# Fitting a helical minibinder to a DUF4249 protein

The starting design was a 93-residue minibinder that lay with its first helix across a DUF4249 family protein from the Bacteroidota/Chlorobiota group. All structures and binding outcomes described here were computed, not measured.

Target sequence: MLRLSRSGPLLGVLFLITGCDHGLAPPDVPSAGTIRASIEYVGVWPEESDVHDLRFVAMRFVPIDTADFLQLNRMAISNRLDYGVLNQDVEISDVETGVFLYTGIAQQFTSNLLSWRPLGLYEDNDGIFFVTKDETTEVSIVVDFADPPVFPPPRF

Starting binder: NEEERREYKRRRLIQIIWQFILIMADLRQRAREERRREGGEVDSKKIRKELKKVAEQFRKAIKDVYGEDDDDFDEEWVDEFIDELKDQFLEEL

Folding the sequences together gives this model.
Amino acid sequence: MLRLSRSGPLLGVLFLITGCDHGLAPPDVPSAGTIRASIEYVGVWPEESDVHDLRFVAMRFVPIDTADFLQLNRMAISNRLDYGVLNQDVEISDVETGVFLYTGIAQQFTSNLLSWRPLGLYEDNDGIFFVTKDETTEVSIVVDFADPPVFPPPRF
Amino acid sequence: NEEERREYKRRRLIQIIWQFILIMADLRQRAREERRREGGEVDSKKIRKELKKVAEQFRKAIKDVYGEDDDDFDEEWVDEFIDELKDQFLEEL
């Protein structure tokens, strides 16, 4: 008779302890960091009327295969950059952690929405950098107006 | 030369797709900023109109590279690509 009354309370306590461990963890927060670009401009700016827009763009793939473009979240874009400066800094916050493989400065050079071209690329470490949780990753880019990148990049 | 012509079309296709994705990313960023300013509200009619305009320009740009009677032109692929990116845009807005 005494054995049956001892078993019931112990099982209830074990169940509660297991449940509390699973219920106390905070919700998972998406891992995100910040990209800071330091941009230097060399040479002669295009006419201001030919700079309809100017952006810092970071991509998680090298743009050589159409299949890679099927995910909109694989590209991060800054706010509009300043025209005619010698240098500037820009940040993109709340960037999901991971690798970036193709990053640079892009110009819209006519009023046609589909008239973007790259002006200069991040080239350190073969153009590769990583975004880490709660950290700022700094990248330096030189835009040489006399030597813009070939686009699309050559296949290797 | 057929191979050179095919390679030219491939490069143009990637250029146009890259430009389309840039515009889509910018539109999404601006819509998210508007939502933040407007207390979680966004003018979805305006956004859908802008998406339609960009998609029409993208489709036209692809057609101009291949021409309407080019056997290599895959109109179904273009439609599916546009629809997929519009869905991703709206899903995470």
């Amino acid at each position: 008779m005494l054995r049956l009354s001892r078993s019931g309370p112990l099982l209830g306590v074990l169940f509660l302890i297991t449940g509390c461990d699973h219920g106390l963890a905070p919700p998972d927060v998406p891992s995100a960091g910040t990209i800071r670009a330091s941009i230097e401009y060399v040479g002669v700016w295009p006419e201001e009327s030919d700079v309809h827009d100017l952006r810092f763009v970071a991509m998680r793939f090298v743009p050589i295969d159409t299949a890679d473009f099927l995910q909109l979240n694989r590209m991060a874009i800054s706010n509009r950059l300043d025209y005619g400066v010698l240098n500037q800094d820009v940040e993109i916050s709340d960037v999901e952690t991971g690798v970036f493989l193709y990053t640079g400065i892009a110009q819209q050079f006519t009023s046609n929405l589909l008239s973007w071209r790259p002006l200069g690329l991040y080239e350190d470490n073969d153009g590769i950098f990583f975004v880490t949780k709660d950290e700022t990753t700094e990248v330096s880019i030189v835009v040489d107006f006399a030597d813009p990148p070939v686009f699309p990049p050559p296949r290797f | 030369n057929e191979e050179e012509r095919r390679e030219y079309k491939r490069r143009r296709l990637i250029q146009i797709i890259w430009q389309f994705i840039l515009i889509m990313a910018d539109l999404r960023q601006r819509a998210r900023e508007e939502r933040r300013r407007e207390g979680g509200e966004v003018d979805s009619k305006k956004i859908r109109k802008e998406l339609k305009k960009v998609a029409e320009q993208f489709r036209k740009a692809i057609k101009d590279v291949y021409g309407e009677d080019d056997d290599d032109f895959d109109e179904e692929w273009v439609d599916e690509f546009i629809d997929e990116l519009k869905d991703q845009f709206l899903e995470e807005l």

On helix 1, binder W18 nestled among target M59, F69, W116 and F151, while binder D26 formed a salt bridge with target R55. Helix 3 covered target L70 and L72. Each candidate was compared with the template, the best design up to that point. Mutated positions always belong to the binder.

## 1. E7Q + Q19K + E92R

Q19 hydrogen-bonded to the backbone of target L114 and W116, E92 grazed target N73, and E7 had no steady partner. Computed binding went down sharply. K19 kept only the L114 hydrogen bond, although R92 gained a salt bridge to target E96. Lysine's charge may have suited the nonpolar surroundings poorly.

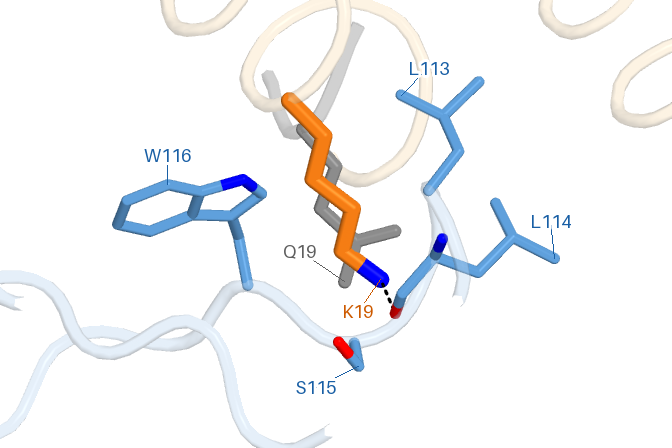
Q19K beside target L113, L114 and W116, with the old side chain gray, the new one orange and the target blue. Dashes in these pictures mark polar contacts in a single prediction; a bond that most other predictions lack is treated as absent in the text.

## 2. R11H + L22M + E92S

R11 rested on target P152, L22 on target V57, M75 and W116, and E92 brushed target N73. This time computed binding went down. H11 retained P152, S92 made no steady contact, and M22 traded V57 for target A106. Unbranched methionine perhaps fitted this hollow less snugly.

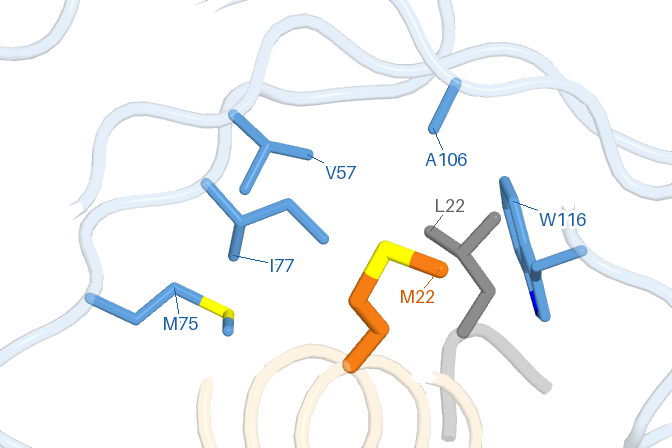
L22M among target V57, M75, A106 and W116.

## 3. R11M + I17T + I23L

R11 touched target P152, I17 target T66 and F69, and I23 target L113 and L114. Computed binding held level, and the template stayed. Each replacement kept the same partners, suggesting some latitude in side-chain shape.

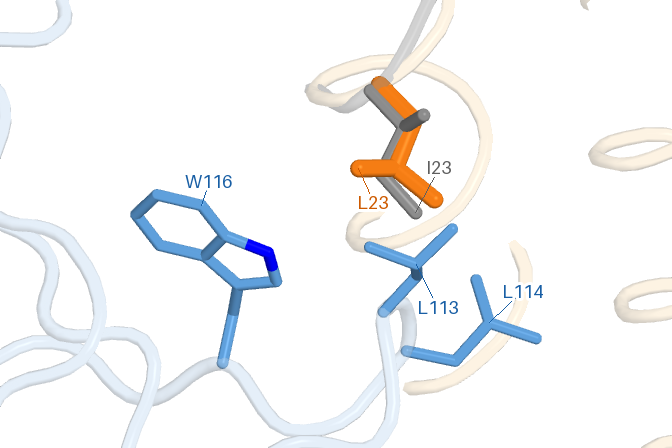
I23L near target L113, L114 and W116.

## 4. I23M + K53L + W77Y

I23 lay against target L113 and L114, K53 skimmed L113, and W77 leaned on target T66. Together, the mutations sent computed binding down. M23 exchanged L114 for target W116, L53 settled on L113, and Y77 hardly reached T66. With gains and losses mixed, the contacts offered no clear explanation.

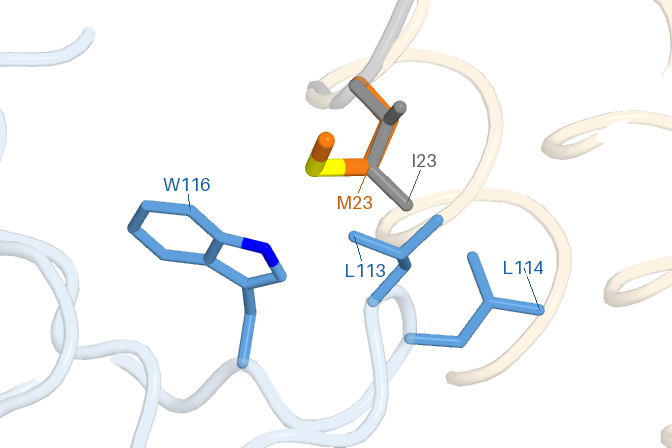
I23M alongside target L113, L114 and W116.

## 5. R10F + I17Q + I21M

R10 hydrogen-bonded to the backbone of target I64 but sat near the like-charged target R155. I17 touched target T66 and F69, and I21 touched F69 and target M75.

Computed binding went up, and this candidate became the template. F10 lay against R155 without charge repulsion, Q17 added a hydrogen bond to the T66 backbone, and flexible M21 extended to target F61, L72 and R74. Any of these could have contributed.

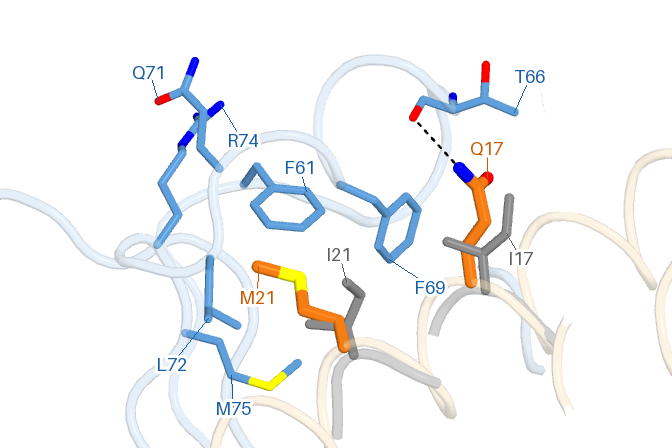
I21M and I17Q with target F61, T66, F69, L72 and M75.

## 6. Q15T + A25V + F89L

Q15 hydrogen-bonded to the backbone of target F151 and touched target P152. A25 scarcely reached target L72, M75 and I77, while F89 rested on L72.

Computed binding went up again, so all three mutations were carried forward. V25 now pressed against L72, M75 and I77, and binder R28 gained a hydrogen bond to the L72 backbone. T15 kept only nonpolar contact with F151, and L89 drew back from L72. Valine filling a hydrophobic gap was a plausible cause, though it was never tested alone.

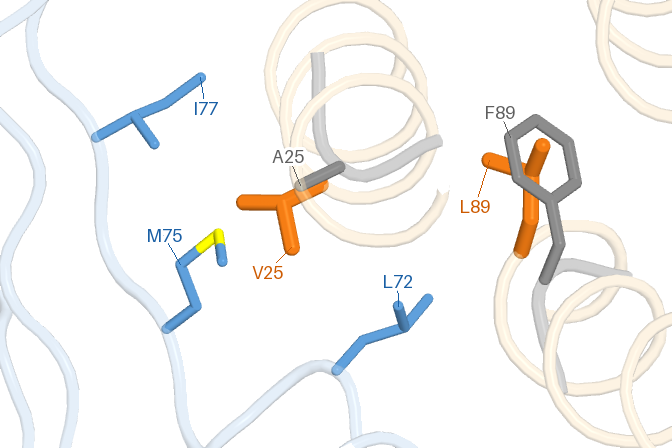
A25V and F89L around target L72, M75 and I77.

## 7. Q19G + L22I + E84L

Q19 bonded to the backbone of target L114 and W116, L22 touched target M75 and W116, and E84 lay on target L70. Little changed in computed binding, and the template stood. G19 gave up its hydrogen bonds, I22 added target V57, and L84 kept L70. Either those bonds mattered little or extra packing offset their loss.

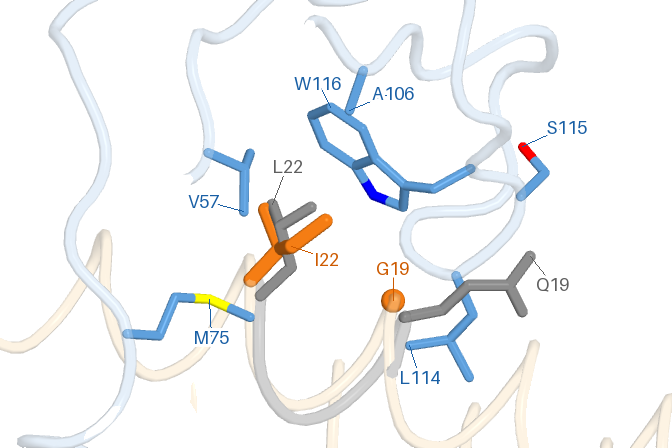
L22I and Q19G near target V57, M75, L114 and W116.

## 8. L22N + D72F + F73L

L22 sat on target M75 and W116, whereas binder loop residues D72 and F73 had no lasting target contact. Computed binding went down steeply. The binder adopted another pose, with N22 against target Y102. A polar amide probably suited the original hydrophobic site badly, although the loop mutations may have shared the blame.

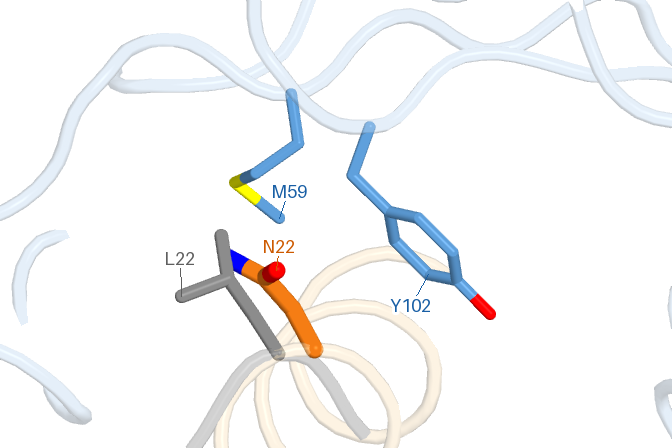
L22N with target M59 and Y102, the old binder overlaid on the new pose.

## 9. W18F + I23V + F81Y

W18 filled a pocket lined by target M59, F69, A106, W116, R117, P118 and F151. I23 touched target L113 and L114, and F81 target F69 and L70. Computed binding was essentially unchanged. F18 kept M59, F69 and F151 and added target M75, V23 loosened its hold, and Y81 hydrogen-bonded to the F69 backbone. A smaller ring apparently sufficed in this combination.

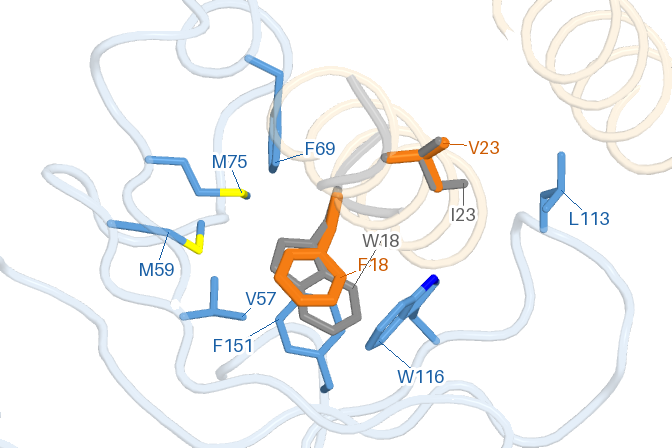
W18F and I23V with target M59, F69, M75, L113 and F151.

## 10. W18F + L22I + E91D

W18 occupied the same pocket, L22 met target M75 and W116, and E91 had no steady partner. Again computed binding stayed level. F18 repeated its contacts from the previous candidate, and I22 kept leucine's partners. Phenylalanine thus seemed adequate even without the Y81 hydrogen bond.

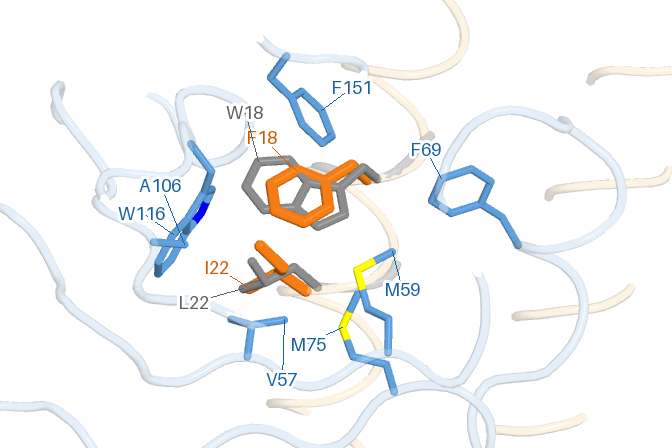
W18F and L22I among target M59, F69, M75, W116 and F151.

## 11. R11M + Q57L + W77F

In this template, R11 hydrogen-bonded to the backbone of target F151 and P152. Q57 touched target L113 and L114, and W77 grazed target L2 and T66. No real shift in computed binding followed. M11 lost the hydrogen bonds but stayed on P152, L57 kept both leucines, and F77 remained marginal. The arginine's bonds appeared dispensable.

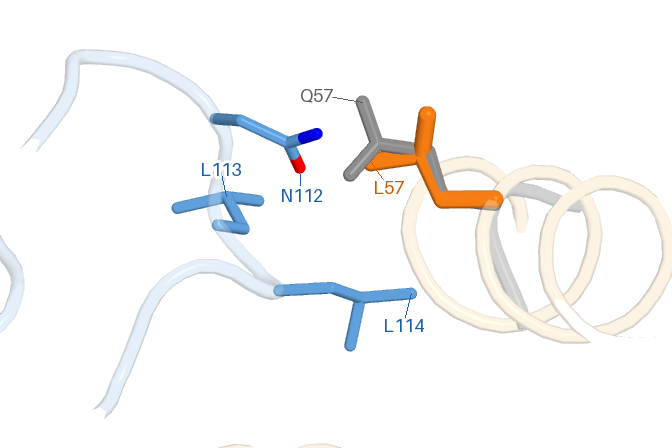
Q57L beside target N112, L113 and L114.

## 12. L13F + I14Y + Q19L

L13 touched target T66, I14 fitted against target P63 through T66, F69 and P152, and Q19 bonded to the backbone of target L114 and W116. Computed binding went down heavily. No reliable pose emerged, so new contacts could not be assigned. Crowding by the neighboring aromatic rings was one possible cause.

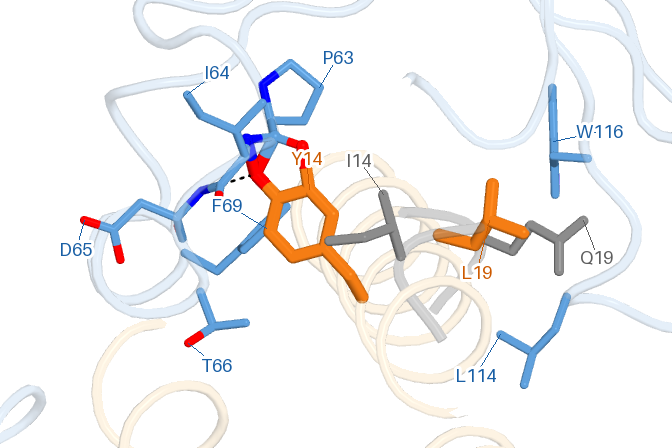
I14Y and Q19L with target I64, T66, F69, L114 and W116.

## 13. R11E + E80R + L89F

R11 bonded to the backbone of target F151 and P152, E80 had no steady contact, and L89 brushed target L72. The candidate roughly matched the template in computed binding. E11 still rested on P152, R80 found no partner, and F89 only skimmed L72. Charge at position 11 seemed to matter little.

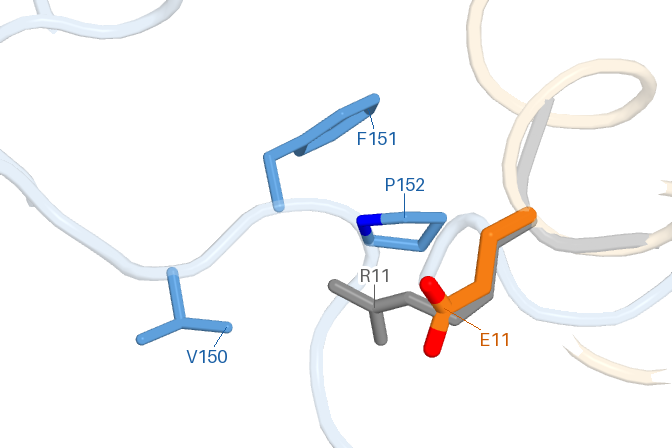
R11E next to target V150, F151 and P152.

## 14. E7D + F10A + D74S

E7 formed a salt bridge with target R155, F10 lay against that arginine, and D74 made no steady contact. Computed binding scarcely moved. None of the replacements held on to the target, suggesting that the R155 contacts had added little.

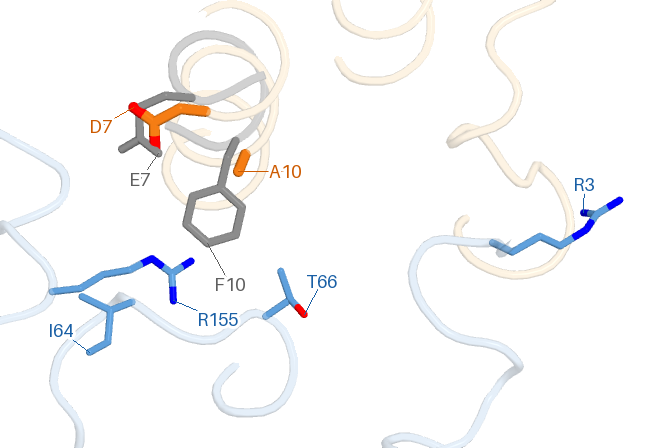
F10A and E7D near target I64, T66 and R155.

## 15. Q17M + L22R + D72E

Q17 bonded to the backbone of target T66 and touched target F69, L22 lay on target M75 and W116, and D72 had no regular partner. Computed binding went down by a wide margin. In the altered pose, M17 met target L114 and R22 had no steady contact. Burying a charge at position 22 was probably too costly.

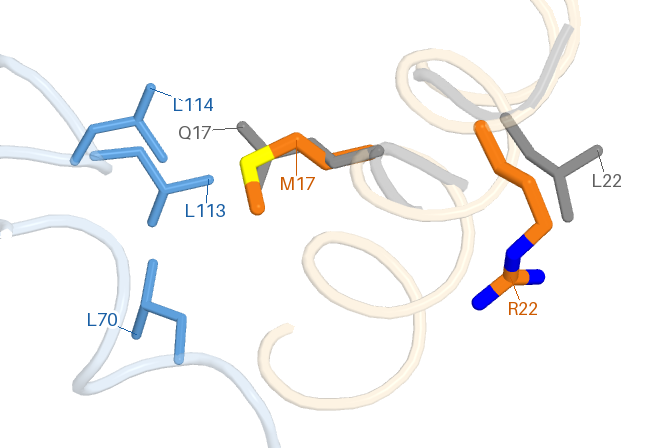
L22R and Q17M with target L70, L113 and L114, the old binder overlaid on the new pose.

## 16. I14F + I23N + L85F

I14 fitted against target P63 through T66, F69 and P152. I23 touched target L113 and L114, and L85 target L70 and L72. With these mutations, computed binding went down. F14 lost P63, T66 and F69, and binder Q17 lost its hydrogen bond. N23 bonded to the L113 backbone but left L114, while F85 added F69. The ring at 14 may have nudged helix 1 away from T66.

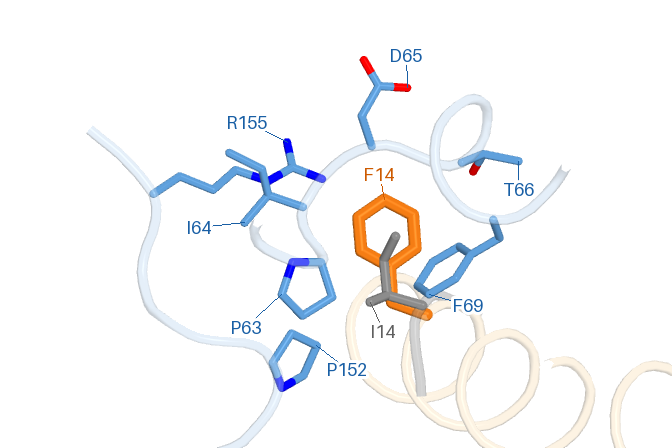
I14F against target P63, I64, T66, F69 and P152.

## The final design and what the target favored

Candidate 6 remained the best, improving on the start in computed binding with a confidently modelled interface. It carried R10F + Q15T + I17Q + I21M + A25V + F89L.

Final binder: NEEERREYKFRRLITIQWQFMLIMVDLRQRAREERRREGGEVDSKKIRKELKKVAEQFRKAIKDVYGEDDDDFDEEWVDEFIDELKDQLLEEL

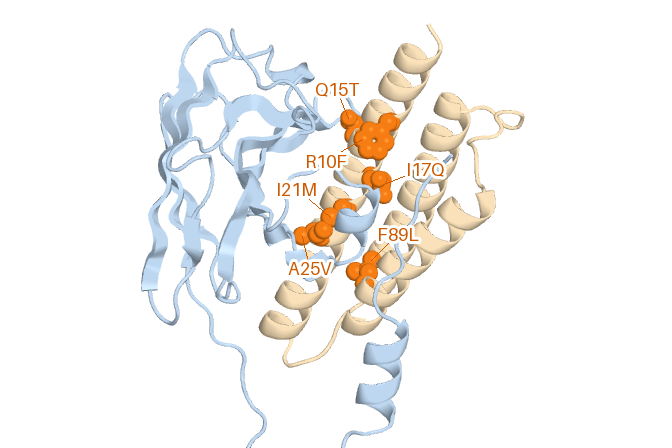
The final complex, with the target pale blue, the binder pale orange and the mutated side chains as orange spheres.

The predictions favored a largely hydrophobic helix 1 face over target F69, M75 and W116. On the binder, that meant isoleucine at 14, tryptophan or phenylalanine at 18, and leucine or isoleucine at 22. Methionine at 21, valine at 25 and backbone-bonding glutamine at 17 arrived in the improving combinations. Branched aliphatic residues suited position 23, and F81, L85 and Q88 covered target L70 and L72. Positions 7, 10 and 11 were permissive.

Because mutations came in groups, individual blame remained an inference. Still, the predictions argued against aromatic rings at 14, lysine or leucine at 19, methionine or asparagine at 23, and methionine or, above all, a polar or charged side chain at 22.